A nanobody against a Treponema RelE/ParE family toxin

A tyrosine on a helix, offering both an aromatic ring and a polar hydroxyl, marked the site studied here. The site also took in strands bearing hydrophobic side chains and loops bearing charged ones. The target was a RelE/ParE family toxin, or possibly one domain of it, from a type II toxin-antitoxin system of Treponema sp., and the binder was a 117-residue nanobody. All structures and binding effects described here were computed, and none was measured.

Target sequence: MPNTIHYSPEALADMDDTYDYIRFELQNPIAAKNTIDGIRNAIQDLKTLDNIGVKVFLPNGLETAYRFIHFKKYLIFYRQIEHDVFIDRIMHESRDYIRILFGDVIK

Starting nanobody: QVQLQESGGGLVQAGGSLRLSCAASGSLLSLSRLGWYRQAPGKQRELVAVIVGLLLGYADSVKGRFTISRDNAKNTVYLQMDSLRPEDTAVYYCNASDPNYDDVEYWGQGTQVTVSS

Modelled complex:
């Protein structure tokens, strides 16, 4: 039985922001489309493959609820509960994803 | 271009430990994602451990037993493997993401790890 993919509003906005940045700020419409298509295809793998993402740990060793997979330099953070996959955020690996995901938990 | 070379593989009994090293030909600070993959015969290559910024990631099959680390002064990434099991037998590959090219990752040649019962 395939998994069900659920996109958060934040993840959908992340994809829109990624497309807009590459398309308009980097002036590269082909890369913008290819990046979004690649991200969507990577997420589709989660429909049929369980536990292909790594479990995320903070620098202090604390285990988090997140997993991630990646496409190129984009990290796709998600949680899987049984057959439900919740896509939480999609961010370039150069961004301050720790602050965005965890806020001020890490000082 | 960056070259990656693994070392430290070998034959070890179950329950034993090995430390893999991945020497990079340039600064690790110029690379954006550092990881270890493994591939057993007849199976797909799988991500085992990864460093992305300050976050660490581990596959479920190795968490609690394996530790990834880096030494920037030596341009080396390590994989400490403890409590080894026969199912950890594979070729282990070092991998890094190149921030200058969207589609480019670097791969080492691999090092064989064999865990006997």

Residues are numbered sequentially along each chain, without an antibody numbering scheme. In the starting model, the binder's CDR2 lay against that tyrosine, target Y97, and paired backbone to backbone with target K55 and F57. CDR1 met target H70 and E93, while CDR3 reached target K73 and E93. Every change was made in the binder and judged against the parent sequence, meaning the best design up to that point.

Trial 1. S32G in CDR1 was combined with V52T in CDR2. S32 had hydrogen-bonded to target E93, and V52 had packed against target F68, L75 and Y97. The result was a large predicted loss, and neither change was kept. G32 made no lasting contact, while T52 retained its three neighbors and hydrogen-bonded to Y97. Either the missing serine hydroxyl or a new hydroxyl among hydrophobic groups could have been responsible.

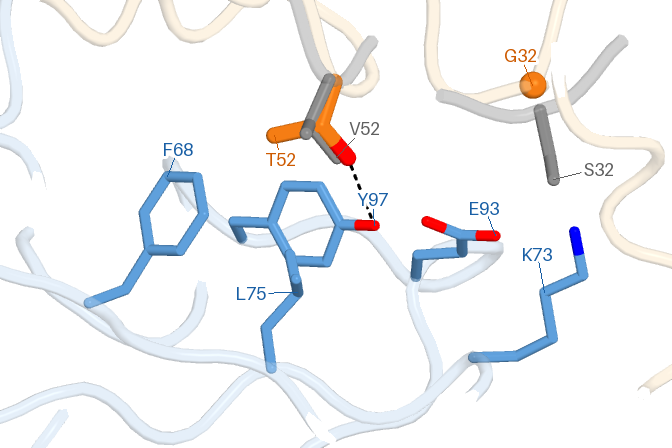
S32G and V52T near target F68, L75, E93 and Y97, with old side chains gray, new ones orange and target residues blue. Only one of the repeated predictions is pictured each time, with dashes for its possible hydrogen bonds; the text follows the consensus of the predictions, so the two can differ.

Trial 2. L56F replaced a CDR2 leucine whose backbone had paired with that of target F57. The variant outperformed its parent in silico and became the parent sequence. F56 preserved the pairing and added packing against target P59, although binder S97 lost a hydrogen bond to target K73. Aromatic rings sit well against proline, which probably explained the gain.

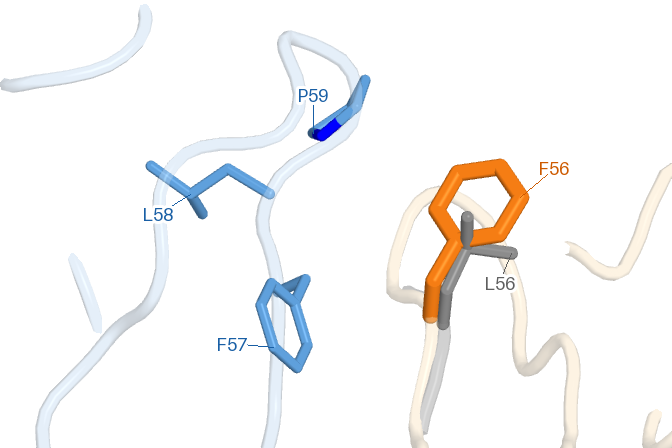
L56F beside target F57, L58 and P59.

Trial 3. R33L in CDR1 came with D98P in CDR3. R33 had formed a salt bridge with target E93, hydrogen-bonded to the backbone of target K72 and leaned on target H70; D98 had only grazed target K73. The pair was computed to be favorable, and both changes were carried forward. L33 packed against target F68 and H70, and the backbone of P98 hydrogen-bonded to K73. Binder L55 picked up target L58, while binder S97 and Y101 each lost a hydrogen bond. Hydrophobic packing may have outweighed the salt bridge, or proline may have steadied the loop.

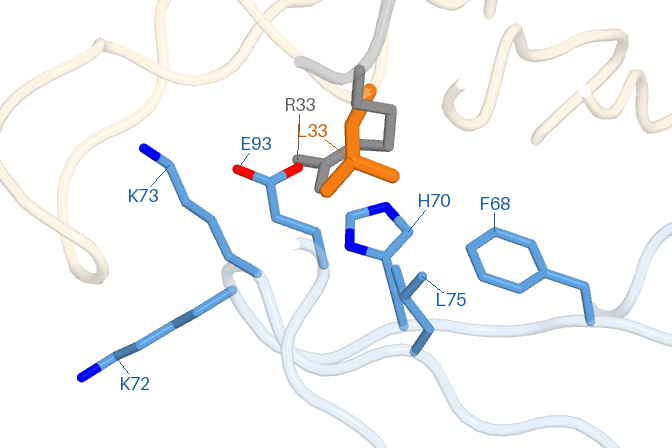
R33L among target F68, H70, K72 and E93.

Trial 4. L55Y altered a CDR2 leucine nestled among target V56, L58, F77, Y97 and I98. By the model, the variant was far less likely to bind, and it was discarded. It could not be placed on the target with confidence, so its contacts were unknown. A hydrophobic pocket that accommodated leucine probably had no room for a longer, rigid ring tipped with a hydroxyl.

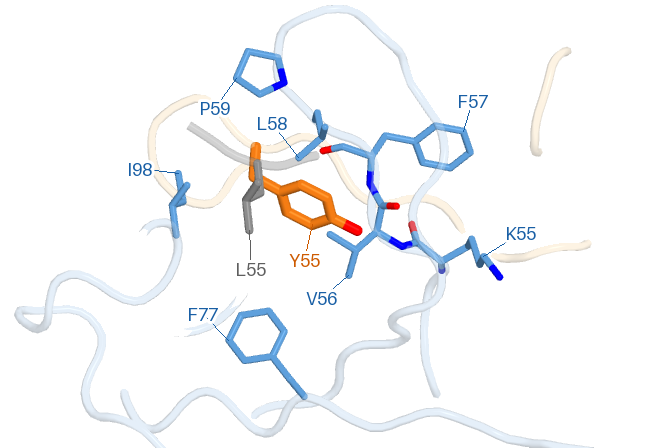
L55Y, overlaid on the parent's pose, with target V56, L58, F77 and I98.

Trial 5. G53Y and D102Y put tyrosines into CDR2 and CDR3. The backbone of G53 had hydrogen-bonded to target Y97, and D102 had brushed target K73. A large predicted loss followed, leaving the parent sequence in place. No reliable binding arrangement emerged. A ring at position 53 may have crowded a close backbone approach, though removing an acid near a lysine could also have contributed.

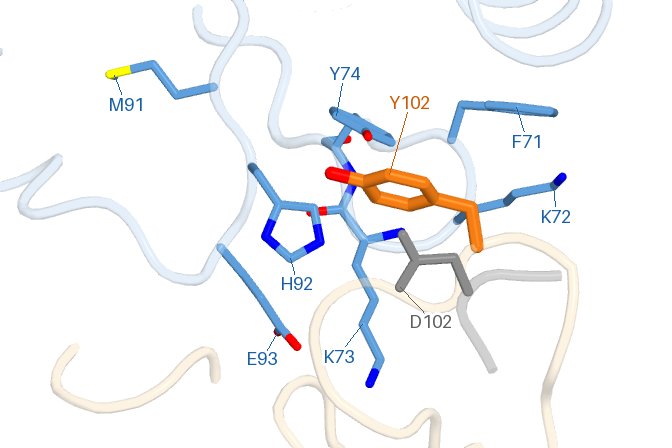
D102Y, overlaid on the parent's pose, near target K72, K73, Y74 and H92.

Trial 6. L55T and A59R were both in CDR2. L55 had filled the pocket lined by target V56, L58, F77, Y97 and I98, whereas A59 had scarcely met target V54. The combination was computed to be strongly unfavorable and was dropped. T55 hydrogen-bonded to Y97 but no longer reached L58 or F77, and R59 remained marginal. Binder L33, G53 and F56 also lost contacts, which a new salt bridge from binder D102 to target K73 did not offset. Threonine was probably too short and polar for the pocket, although the arginine's share was unknown.

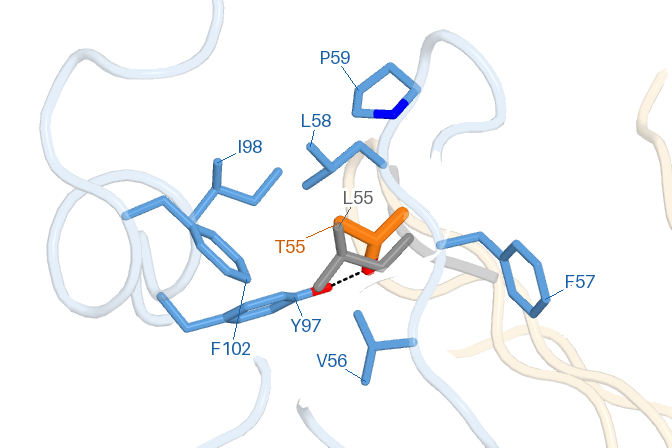
L55T with target V56, L58, Y97 and I98.

Trial 7. N100I and D103I introduced two isoleucines into CDR3. N100 had lain at the fringe of target K73, and D103 had packed against target K72. This design underperformed badly in silico and was set aside. Each isoleucine made only glancing contact with the corresponding lysine. The changes removed an acid from a positively charged patch and added hydrophobic surface with little to cover, a plausible source of the loss.

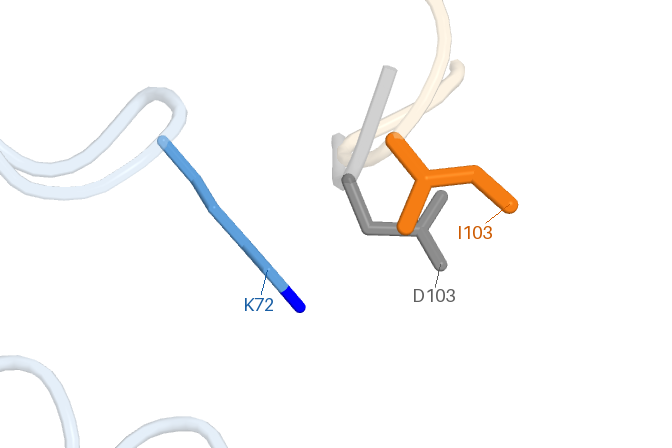
D103I beside target K72.

Trial 8. S32N changed only the CDR1 serine that had hydrogen-bonded to target E93. The model judged the variant less likely to bind, and serine stayed. N32 still bonded to E93 and also packed against it, but binder framework residue Y37 lost its hydrogen bond to target H70. The larger amide may have shifted the fit enough to cost a contact elsewhere.

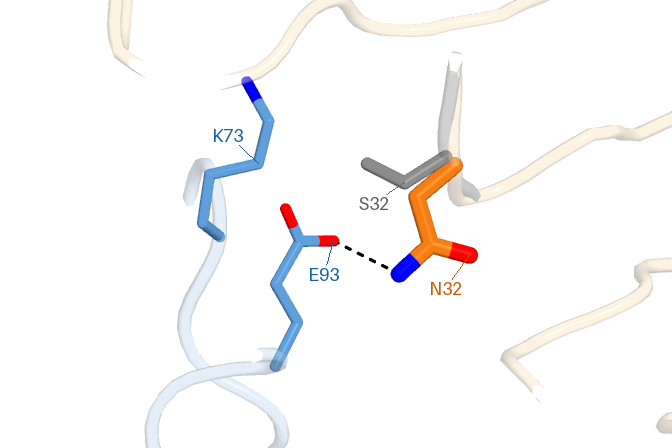
S32N near target K73 and E93.

Trial 9. L33V in CDR1 was paired with N100Y in CDR3. L33 had rested on target F68 and H70, and N100 had hardly touched target K73. Together they produced a large predicted loss and were not retained. V33 merely skimmed target E93 and Y100 found no steady partner, although binder Y101 regained a backbone hydrogen bond to K73. Valine seemed too short to reach the aromatic pair, and the tyrosine may have added bulk without benefit.

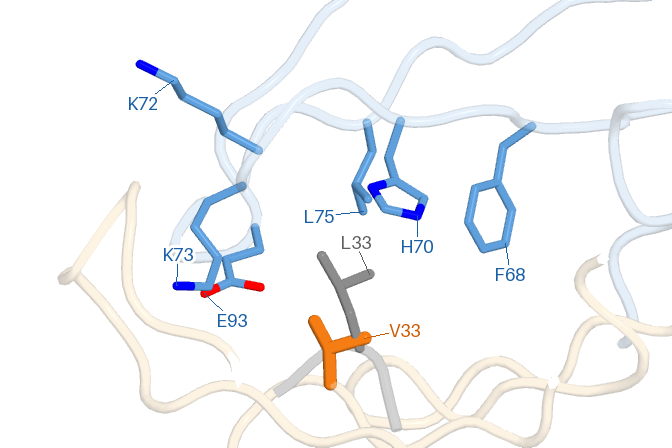
L33V with target F68, H70 and E93.

Trial 10. V50Y and L54F enlarged two CDR2 side chains, which had packed against target F68 and I98, respectively. The outcome was computed to be highly unfavorable, so the parent sequence stood. Y50 kept F68 and both packed against and hydrogen-bonded to target H70, while F54 still touched I98. Binder L33 traded H70 for target E93, and binder N100 gained hydrogen bonds to target K73 and H92. Y50 may have displaced L33, but the contacts did not explain so large a loss.

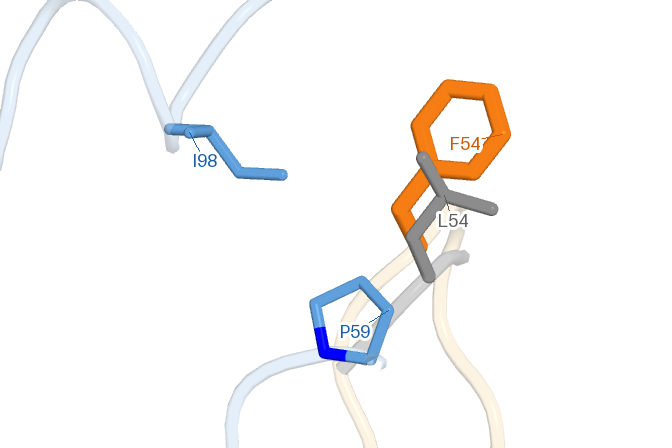
L54F beside target P59 and I98.

Trial 11. S32T in CDR1 accompanied N100G in CDR3. S32 had hydrogen-bonded to target E93, while N100 had been peripheral to target K73. The pair gave a predicted gain and entered the parent sequence. T32 kept the bond and added packing on E93, and the backbone of G100 hydrogen-bonded to target H92. Binder Y101 gained contact with target L26 and binder D102 formed a salt bridge with K73, though binder L55 slipped off target L58. Glycine may have let CDR3 settle closer, and threonine may have fitted more snugly; their contributions were not separated.

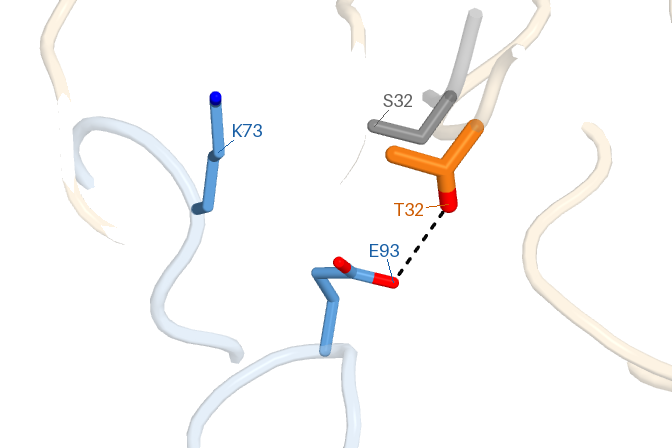
S32T near target K73 and E93.

Trial 12. T32K placed a positive charge in CDR1, where threonine had hydrogen-bonded to and packed against target E93. It underperformed the parent sequence in silico and was not adopted. K32 still packed on the glutamate but bonded to its backbone and formed no salt bridge, while binder L33 lost the contact it had by then made with target K73. Lysine was probably too long for a position that, as with asparagine, seemed better served by a short hydroxyl side chain.

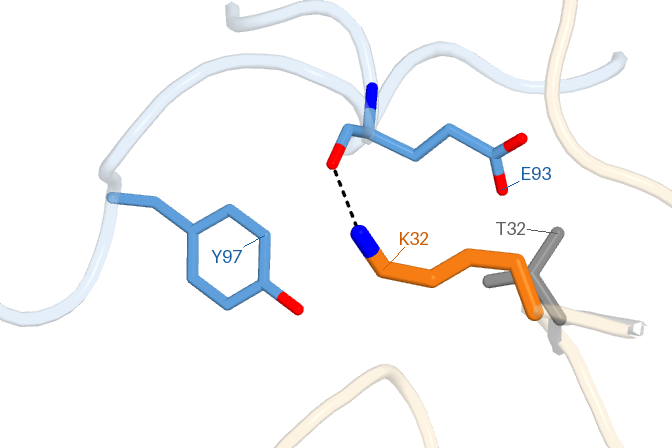
T32K near target E93 and Y97.

Trial 13. V52R substituted arginine for the CDR2 valine seated against target F68, L75 and Y97. Binding became much less likely by the model, and valine remained. R52 kept the backbone hydrogen bond to Y97 and formed a salt bridge with target E93, but gave up all three hydrophobic contacts. Smaller shifts included binder L54 reaching target P59 and binder L33 leaving target K73. The salt bridge apparently could not pay for the vacated patch, consistent with a preference for a compact nonpolar residue.

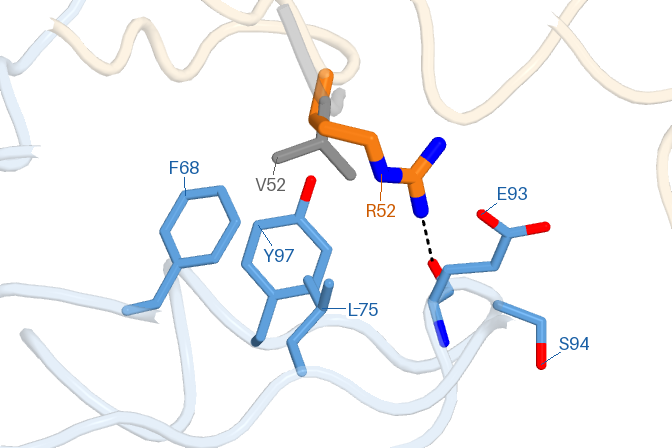
V52R among target F68, L75, E93 and Y97.

Trial 14. V50G in CDR2 was tested with P99L in CDR3. V50 had packed on target F68, and P99 had lightly touched target K73 and E93. The predicted loss was large, and both changes were rejected. The model offered no dependable complex to inspect. Glycine may have left a cavity over F68, or losing proline may have loosened CDR3.

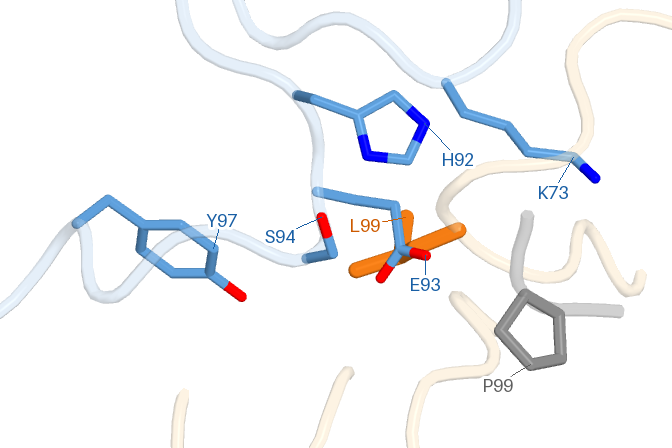
P99L, overlaid on the parent's pose, near target K73, H92 and E93.

Trial 15. F56L restored the original CDR2 leucine, alongside D103H in CDR3. F56 had paired with the backbone of target F57 and packed on target P59, and D103 had lain against target K72. The variant fell far short of the parent sequence in silico and was abandoned. Its placement on the target was uncertain. The reversal presumably surrendered the P59 contact, but leucine had been tolerated at the start, so losing the acid beside K72 may also have mattered.

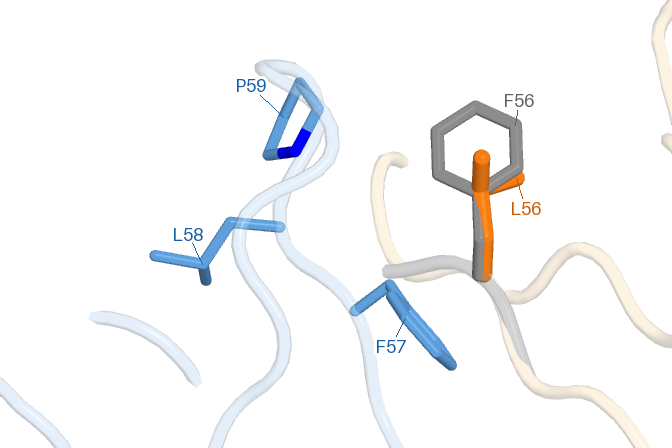
F56L, overlaid on the parent's pose, beside target F57, L58 and P59.

Trial 16. Y58F in CDR2 was joined by Y101V in CDR3. Y58 had paired with the backbone of target K55 and packed on target F57; Y101 had touched target Y21, L26, Y74 and H92. These changes were computed to be very unfavorable and were not kept. F58 preserved both interactions, whereas V101 made only a backbone hydrogen bond to target K73. Binder L55 regained target L58, but binder G100 lost its bond to H92 and binder D102 its salt bridge. Removing the ring at 101 was the likelier cause, though it was not tested alone.

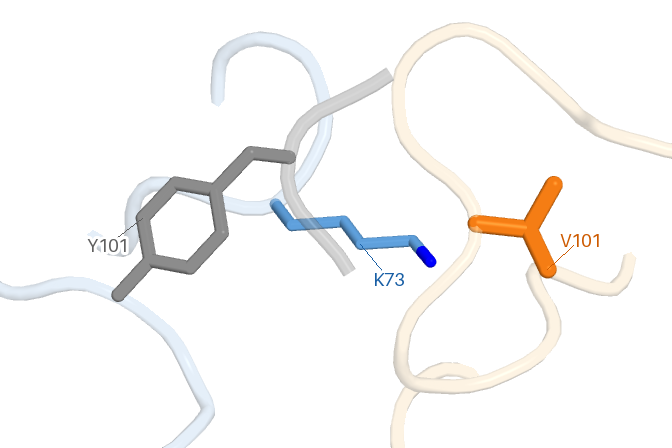
Y101V near target K73, with the parent binder overlaid on the variant's pose.

The best design overall came from trial 11 and carried S32T, R33L, L56F, D98P and N100G. Its interface was modelled with confidence, and it was far more likely to bind than the starting nanobody, by the model.

Final nanobody: QVQLQESGGGLVQAGGSLRLSCAASGSLLSLTLLGWYRQAPGKQRELVAVIVGLLFGYADSVKGRFTISRDNAKNTVYLQMDSLRPEDTAVYYCNASPPGYDDVEYWGQGTQVTVSS

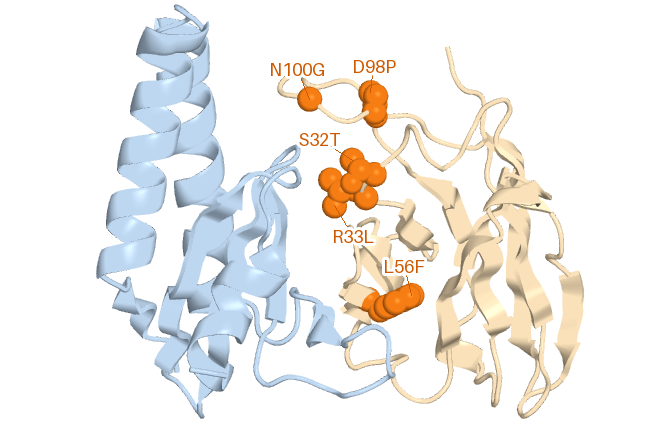
The final complex, with the target pale blue, the binder pale orange and the side chains that differ from the start as orange spheres.

For this target, the predictions favored a closely fitted hydrophobic CDR2. The clearest preferences were for binder L55 among target V56, F77, Y97 and I98, binder V52 against target F68, L75 and Y97, and an aromatic residue at binder position 56 against target P59. Backbone bonds from binder positions 56 and 58 to target F57 and K55 accompanied this core. Paired changes suggested, less firmly, keeping binder V50 and G53. The binder's framework contributed through Y37, L47, D60 and K63, none of which was varied.

Around the core, the predictions favored a short hydroxyl side chain at binder position 32, facing target E93. On the evidence of paired changes, they also favored leucine at 33, prolines at 98 and 99, glycine at 100, a ring at 101 to span target Y21, L26, Y74 and H92, and acids at 102 and 103 beside target K73 and K72. They disfavored bulkier or polar replacements for the aliphatic residues of the core, long side chains at 32, and new hydrogen bonds or salt bridges made at the expense of hydrophobic packing.